Mutating a minibinder against a Dam-replacing protein HTH domain

An isoleucine stood out on a loop of the target, a hydrophobic side chain just ahead of a run of acidic residues. This loop and the neighbouring helices formed the binding site on a Dam-replacing protein HTH domain-containing protein from Moraxellaceae. The binder was a helical miniprotein of 91 residues. All structures and binding effects described here were computed, not measured.

Target sequence: MAEQTDQQAEYLEMRGLDDQHYQGLILEYLRKFKQAKRADFEKLLIDKLPQILDEDQRRHRVRNLLQKMRRDGLVEAKGLTWYLKKS

Starting binder sequence: SSEEAQAQARALVLELAVIQREFIKRIEALEAAGASEEEIEQVKQERREVRKKFFKKFKKIMYPDDEDGEGEDDAYNQFLDLLLQFRELLQ

In silico complex, binder last:
């Protein structure tokens, strides 16, 4: 039990760090290019996401990252185009 | 029991992780051999079909009473999280 709990906590911490890394790449891209389509983020991230996930699963994760970033107020979408959220 | 379902689901996802590692090796070998995009895409399609079958089994184990699919996003996220946990074990 204690060993399993420690491994679970370590995994969750590593996953959180991975998400921060991917979100950072998205924000850096938007700071540089000002706007992007989902496909641009897929090209940016598809080879960086874990290959144990197939390509559709990796695209799904990109979609989830964008949706979370929108909910968190980091990005916004107008139609099919994504932007940094203006503060 | 819930404990039995979780153990069955973990065993199922571990089996999938091993199979996915084999697909990764097959695709890498085809790429190194200069295989056509069509040959590589066929193997990628087989990989997706296997994952779809495993996810259906996973849902049935974890959510046997979910007839309207209301928990599908949660099930899929749990499935992904388990698969990622096993990536480190299989190297």
């Amino acid at each position: 039990m204690a060993e399993q709990t420690d491994q679970q906590a370590e995994y969750l911490e590593m996953r959180g760090l991975d998400d921060q890394h991917y979100q950072g790449l998205i924000l850096e891209y938007l700071r540089k290019f000002k706007q992007a389509k989902r496909a641009d983020f897929e090209k940016l991230l598809i080879d960086k996401l874990p290959q144990i996930l197939d390509e559709d699963q990796r695209r799904h994760r990109v979609r989830n990252l964008l949706q979370k970033m929108r909910r968190d107020g980091l990005v916004e979408a107008k139609g099919l185009t994504w932007y940094l959220k203006k503060s | 029991s819930s404990e039995e379902a979780q153990a069955q689901a973990r065993a199922l996802v571990l089996e999938l992780a091993v199979i996915q590692r084999e697909f990764i090796k097959r695709i890498e070998a085809l790429e190194a051999a200069g295989a056509s995009e069509e040959e590589i895409e066929q193997v990628k399609q087989e990989r997706r079909e296997v994952r779809k079958k495993f996810f259906k089994k996973f849902k049935k184990i974890m959510y046997p009473d979910d007839e309207d699919g209301e928990g599908e996003d949660d099930a899929y996220n749990q499935f992904l999280d388990l698969l990622l946990q096993f990536r480190e074990l299989l190297q």

In the starting model, Q20 and I24 on binder helix 1 rested against target I52 and Q51, respectively. On helix 2, R47 hydrogen bonded to the loop backbone, while K44, R48 and R51 formed salt bridges along the target's acidic stretch, D54 to D56. Helix 3 laid Y76, L80, L83, L84 and Q85 across target Y11, P50, L53, Q57 and H60, and its D81 and R87 paired with target R15 and D18.

Each mutant was made from the parent sequence, meaning the best design up to that point, and was compared with it. All mutations were in the binder.

1. K44Y and L83T together made predicted binding much weaker. In the parent, K44 formed a salt bridge with target E55, and L83 lay against target L53. Tyrosine removed the positive charge, and threonine offered less hydrophobic surface. The mutant could not be placed reliably on the target, so its contacts were unknown, and either mutation could have been responsible.

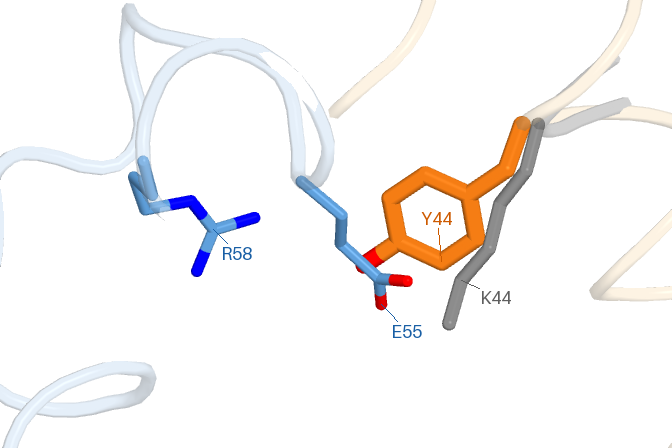
K44Y overlaid on the parent's pose, with the old side chain gray, the new one orange and target E55 and R58 blue. Here and below, any dashes link polar atoms that lie close in one sampled model; the text goes by what most predictions agree on, which may be fewer bonds.

2. With R48N, predicted binding was far weaker. The arginine had leaned on target D56 and paired with its carboxylate, whereas the mutant gave no dependable complex. Asparagine is short and neutral, and probably could neither reach nor complement the acidic stretch.

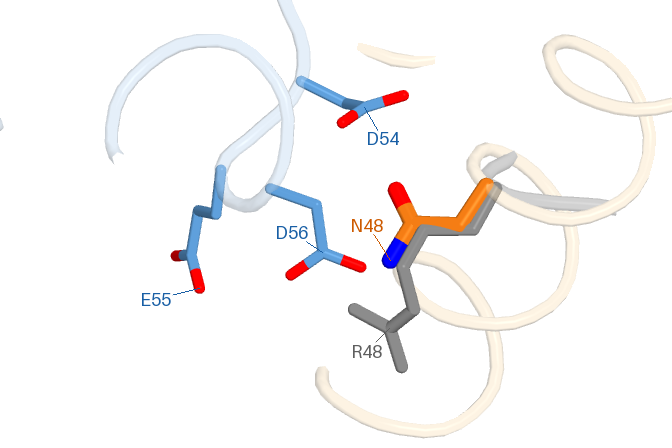
R48N overlaid on the parent's pose, beside target D54, E55 and D56.

3. R47K also gave much weaker predicted binding. R47 had hydrogen bonded to the backbone of target Q51 and I52 while lying against D54. Lysine kept the charge, yet no clear binding arrangement emerged. The likely reason was geometry: the flat guanidinium group of arginine can donate hydrogen bonds to neighbouring carbonyls in a way that a single amino group cannot easily copy.

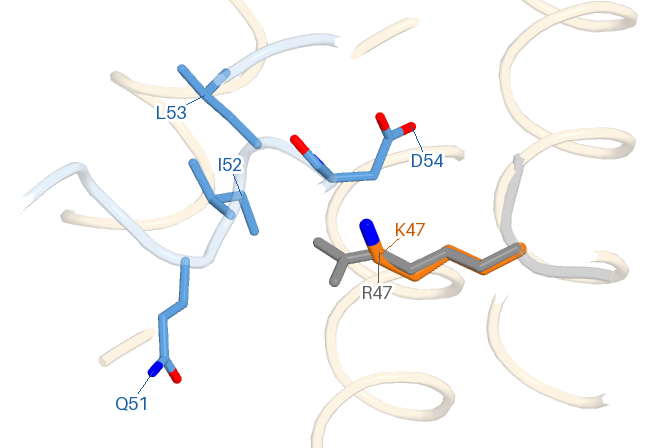
R47K overlaid on the parent's pose, beside target Q51, I52, L53 and D54.

4. The combination of R47H, Y76F, L83Y and E88K was predicted to bind much more weakly. It replaced the arginine that held the loop backbone, took the hydroxyl from the ring against target H60, and enlarged the residue against target L53. Binder E88 had no consistent partner. The mutant's placement was uncertain, and although R47K made the loss of arginine a plausible cause, the mutations could not be separated.

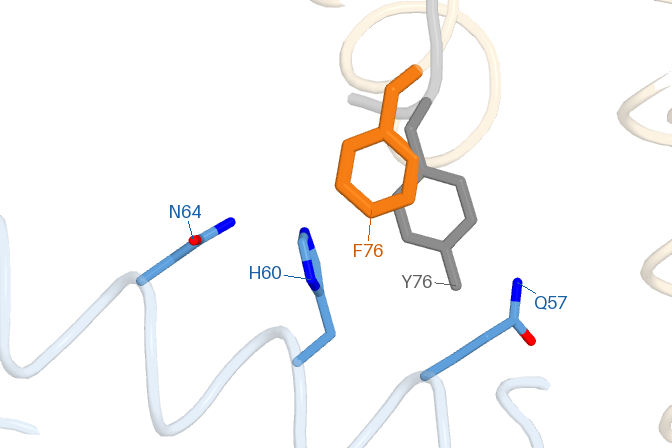
Y76F overlaid on the parent's pose, beside target Q57, H60 and N64.

5. Q85Y left predicted binding about the same and was not kept. Glutamine had touched target Y11, and tyrosine reached both Y11 and Q8. Elsewhere, binder N77 and L80 gained contacts with target H60, and binder R47 was no longer near the like charge of target R58, but binder R48 lost its hold on target D56. Gains and losses may have cancelled. The result also suggested that this salt bridge alone did not explain the cost of R48N.

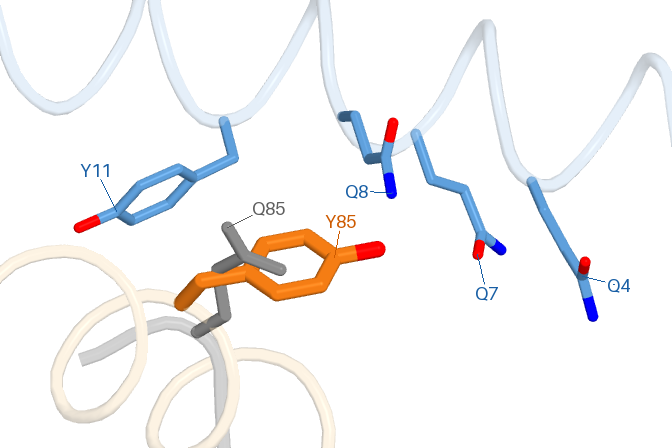
Q85Y with target Q4, Q7, Q8 and Y11.

6. Predicted binding became weaker with R51T. The arginine had formed salt bridges with target D54 and D56 and rested on Q57, while threonine only grazed D54 and Q57. Binder R48 also lost its packing against target D56. A new hydrogen bond from binder N77 to target H60 apparently did not make up for the missing reach and charge.

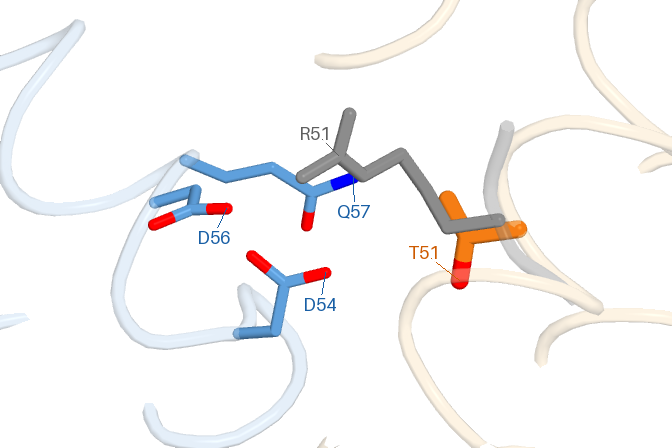
R51T with target D54, D56 and Q57.

7. L80I made predicted binding stronger, and this mutant became the parent sequence. Leucine had contacted target Q57, and isoleucine kept that contact while adding target L53. The two side chains are isomers, but isoleucine branches closer to the backbone, which probably fitted the hydrophobic part of the loop better. The gain came despite the loss of a backbone hydrogen bond between binder D81 and target Y11.

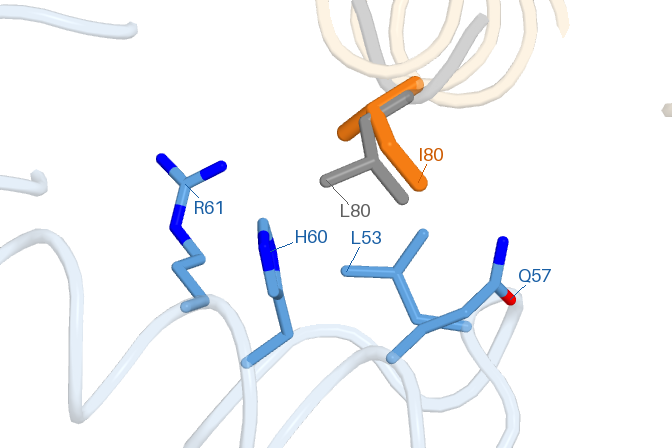
L80I with target L53, Q57, H60 and R61.

8. A mutant carrying Q20L, R51H, D81A and E88Y showed much weaker predicted binding. In the new parent, Q20 lay on target I52, R51 paired with target D54, D81 paired with target R15, and E88 just brushed target M14. No trustworthy complex was obtained. Removing salt bridges on both helix 2 and helix 3 may have done the damage, though no single mutation could be blamed.

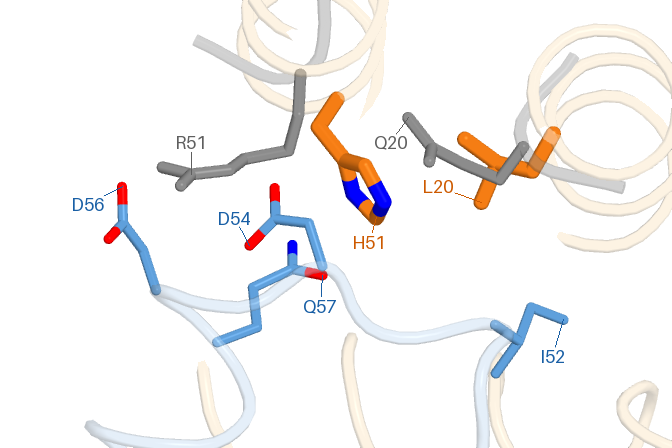
R51H and Q20L with target I52, D54, D56 and Q57.

9. R48N, now on the parent containing I80, again made predicted binding far weaker. Here the arginine had lain against target D54 and D56 and formed a salt bridge with the latter. Once more the asparagine mutant found no well-defined position, supporting the inference that a long, positive side chain suited this spot.

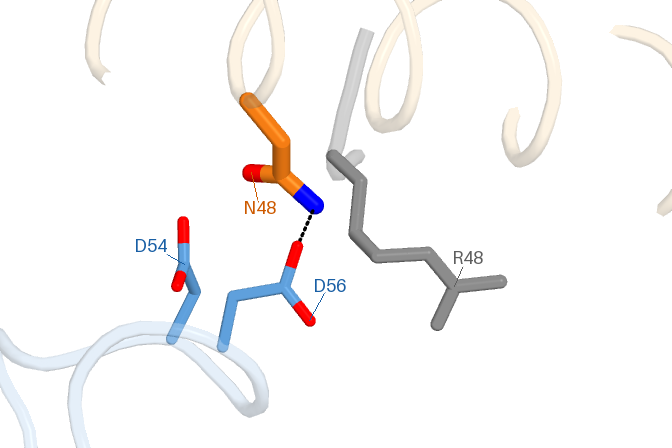
R48N with target D54 and D56.

10. Pairing R10N with I80W led to much weaker predicted binding. R10 had made only glancing contact with target Q4, whereas I80 sat against target L53 and Q57. The large indole of tryptophan may not have fitted there, but the modelled complex was too uncertain to show this, and neither mutation was tested alone.

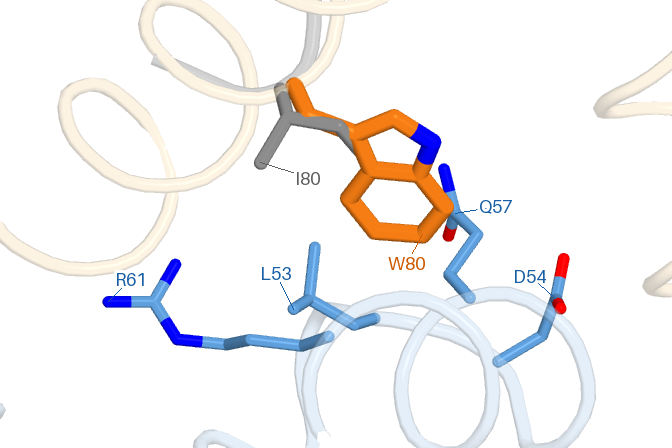
I80W overlaid on the parent's pose, beside target L53, D54, Q57 and R61.

11. Predicted binding was weaker for R10N, R51Q, Q85E and E88D together. Q51 of the binder hydrogen bonded to target Q57 but lacked the arginine's salt bridge to D54. E85 settled more closely on target Y11, while N10 and D88 lost marginal contacts. Binder N77 gained hydrogen bonds to target H60 and N64, and binder D81 packed against target R15, but binder Q20 and K44 lost packing on target I52 and E55. The lost charge at position 51 was a reasonable suspect, as in R51T.

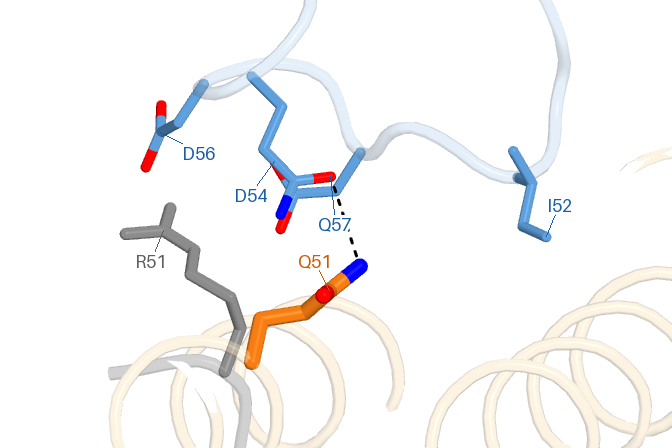
R51Q with target I52, D54, D56 and Q57.

12. Q85E on its own produced much weaker predicted binding. The parent's glutamine had only skimmed target Y11, and the mutant had no reliable placement. The contacts did not explain so large an effect, particularly since the same glutamate had rested on target Y11 in mutant 11.

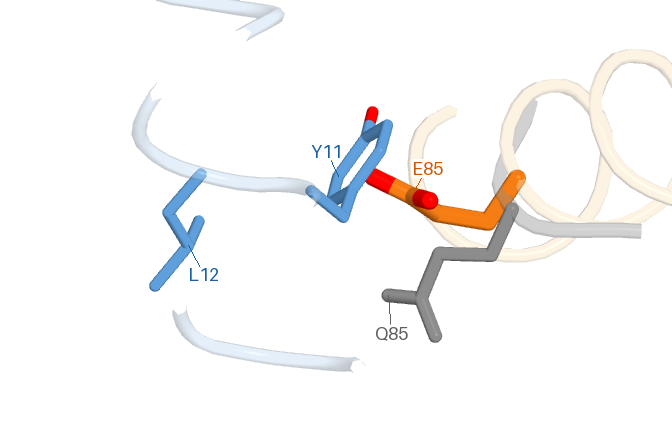
Q85E overlaid on the parent's pose, beside target Y11 and L12.

13. The L83F mutant was predicted to bind far more weakly. In this parent, L83 lay against target I52. Phenylalanine preserved the hydrophobic character, yet the binding geometry was left unresolved. Its rigid ring may have been too bulky for the space beside the loop.

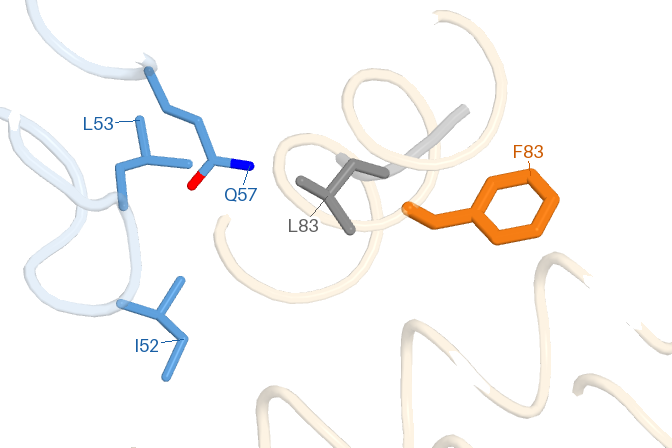
L83F with target I52, L53 and Q57.

14. Much weaker predicted binding followed from Q20E with R51M. Q20 had covered target I52, and R51 had paired with target D54 while touching Q57. The mutant gave no credible complex. Adding a negative charge and removing a positive one would both be expected to suit the acidic site poorly, although their separate effects were unknown.

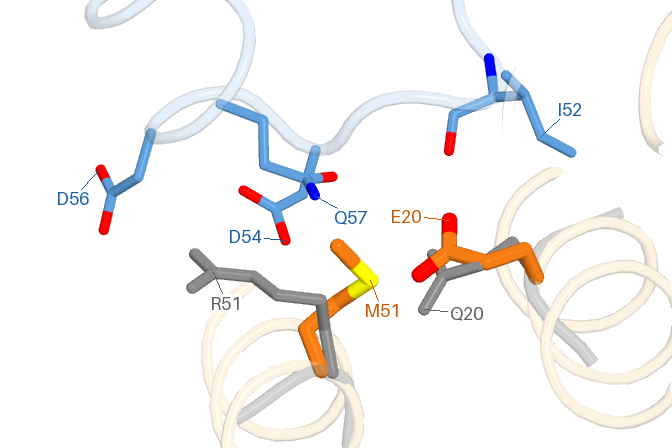
R51M and Q20E overlaid on the parent's pose, beside target I52, D54, D56 and Q57.

15. L16N with L83Q gave stronger predicted binding, and both entered the parent sequence. Position 16 had no lasting target contact before or after. Where L83 had simply touched target I52, Q83 hydrogen bonded to the I52 backbone and to Q57 while resting on L53. Binder Y76 and N77 gained contacts with target Q57 and H60, respectively, although binder K44 lost packing on target E55 and binder R48 lost its salt bridge to target D56. A polar group can repay the cost of burial when it finds hydrogen bond partners, so Q83 was the likelier contributor, but it was not tested alone.

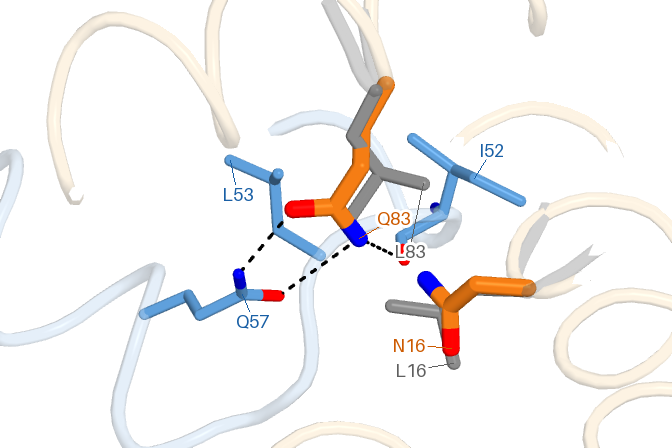
L83Q and L16N with target I52, L53 and Q57.

16. With L84H, predicted binding was much weaker. The leucine had nestled among target Y11, P50 and L53, a hydrophobic patch where helix and loop met. The histidine mutant could not be positioned with confidence. Unlike Q83, its polar ring probably lacked partners to replace the water it would have to shed.

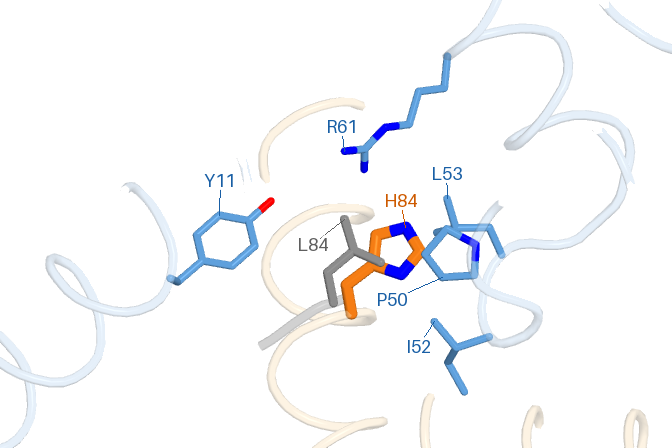
L84H overlaid on the parent's pose, beside target Y11, P50, I52, L53 and R61.

17. R21M, Y76M, Q85E and R87Y together made predicted binding stronger, and all were kept. M21 lay against target I52, which R21 had scarcely reached. Y87 retained the arginine's contacts with target P50 and I52, and M76 retained the tyrosine's with target Q57 and H60. E85 touched target Q8 as well as Y11. Binder R48 gained a salt bridge to target E55, while target L53 lost a backbone hydrogen bond from binder R47 and packing from binder Q83. Surrounding target I52 with uncharged side chains may have helped, but no mutation could be credited individually. Given mutant 12, the effect of Q85E seemed to depend on the surrounding sequence.

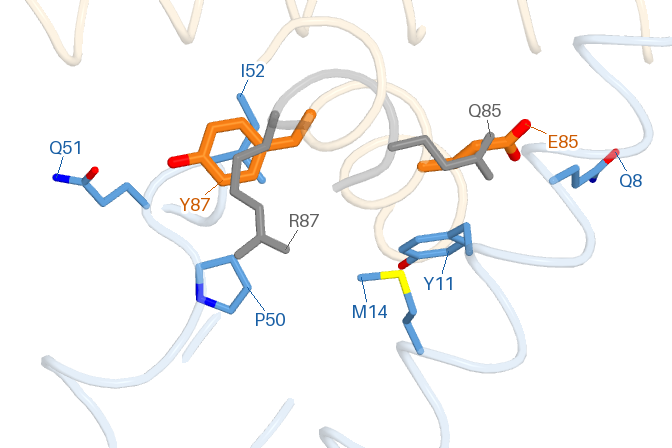
R87Y and Q85E with target Q8, Y11, M14, P50, Q51 and I52.

Mutant 17 was the best design overall. It carried L16N, R21M, Y76M, L80I, L83Q, Q85E and R87Y, its interface was modelled with confidence, and its predicted binding was much stronger than that of the starting design.

Final binder sequence: SSEEAQAQARALVLENAVIQMEFIKRIEALEAAGASEEEIEQVKQERREVRKKFFKKFKKIMYPDDEDGEGEDDAMNQFIDLQLEFYELLQ

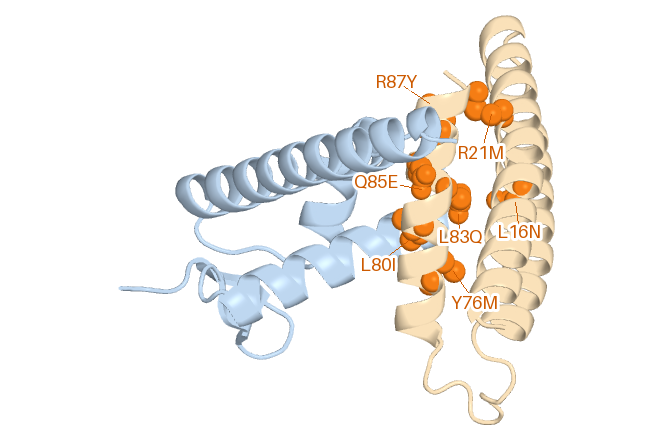
The whole final complex, with the target pale blue, the binder pale orange and the side chains that differ from the start shown as orange spheres.

The predictions favored a binder that enclosed the hydrophobic part of the target loop with closely fitting, uncharged side chains. Isoleucine suited binder position 80, against target L53, and leucine suited position 84, among target Y11, P50 and L53. Binder Q20, M21, I24 and Y87 surrounded target I52, although their individual contributions were not established. Polar residues fitted where they had specific partners, with binder R47 and Q83 both hydrogen bonding to the loop backbone.

Opposite target D54 to D56, the predictions favored long, positive side chains, most clearly arginine at binder positions 48 and 51. Binder K44 and D81 supplied further salt bridges, to target E55 and R15. The changes to avoid were lysine at binder position 47, shorter neutral residues at 48 or 51, histidine at 84, and aromatic rings at 83 and probably at 80.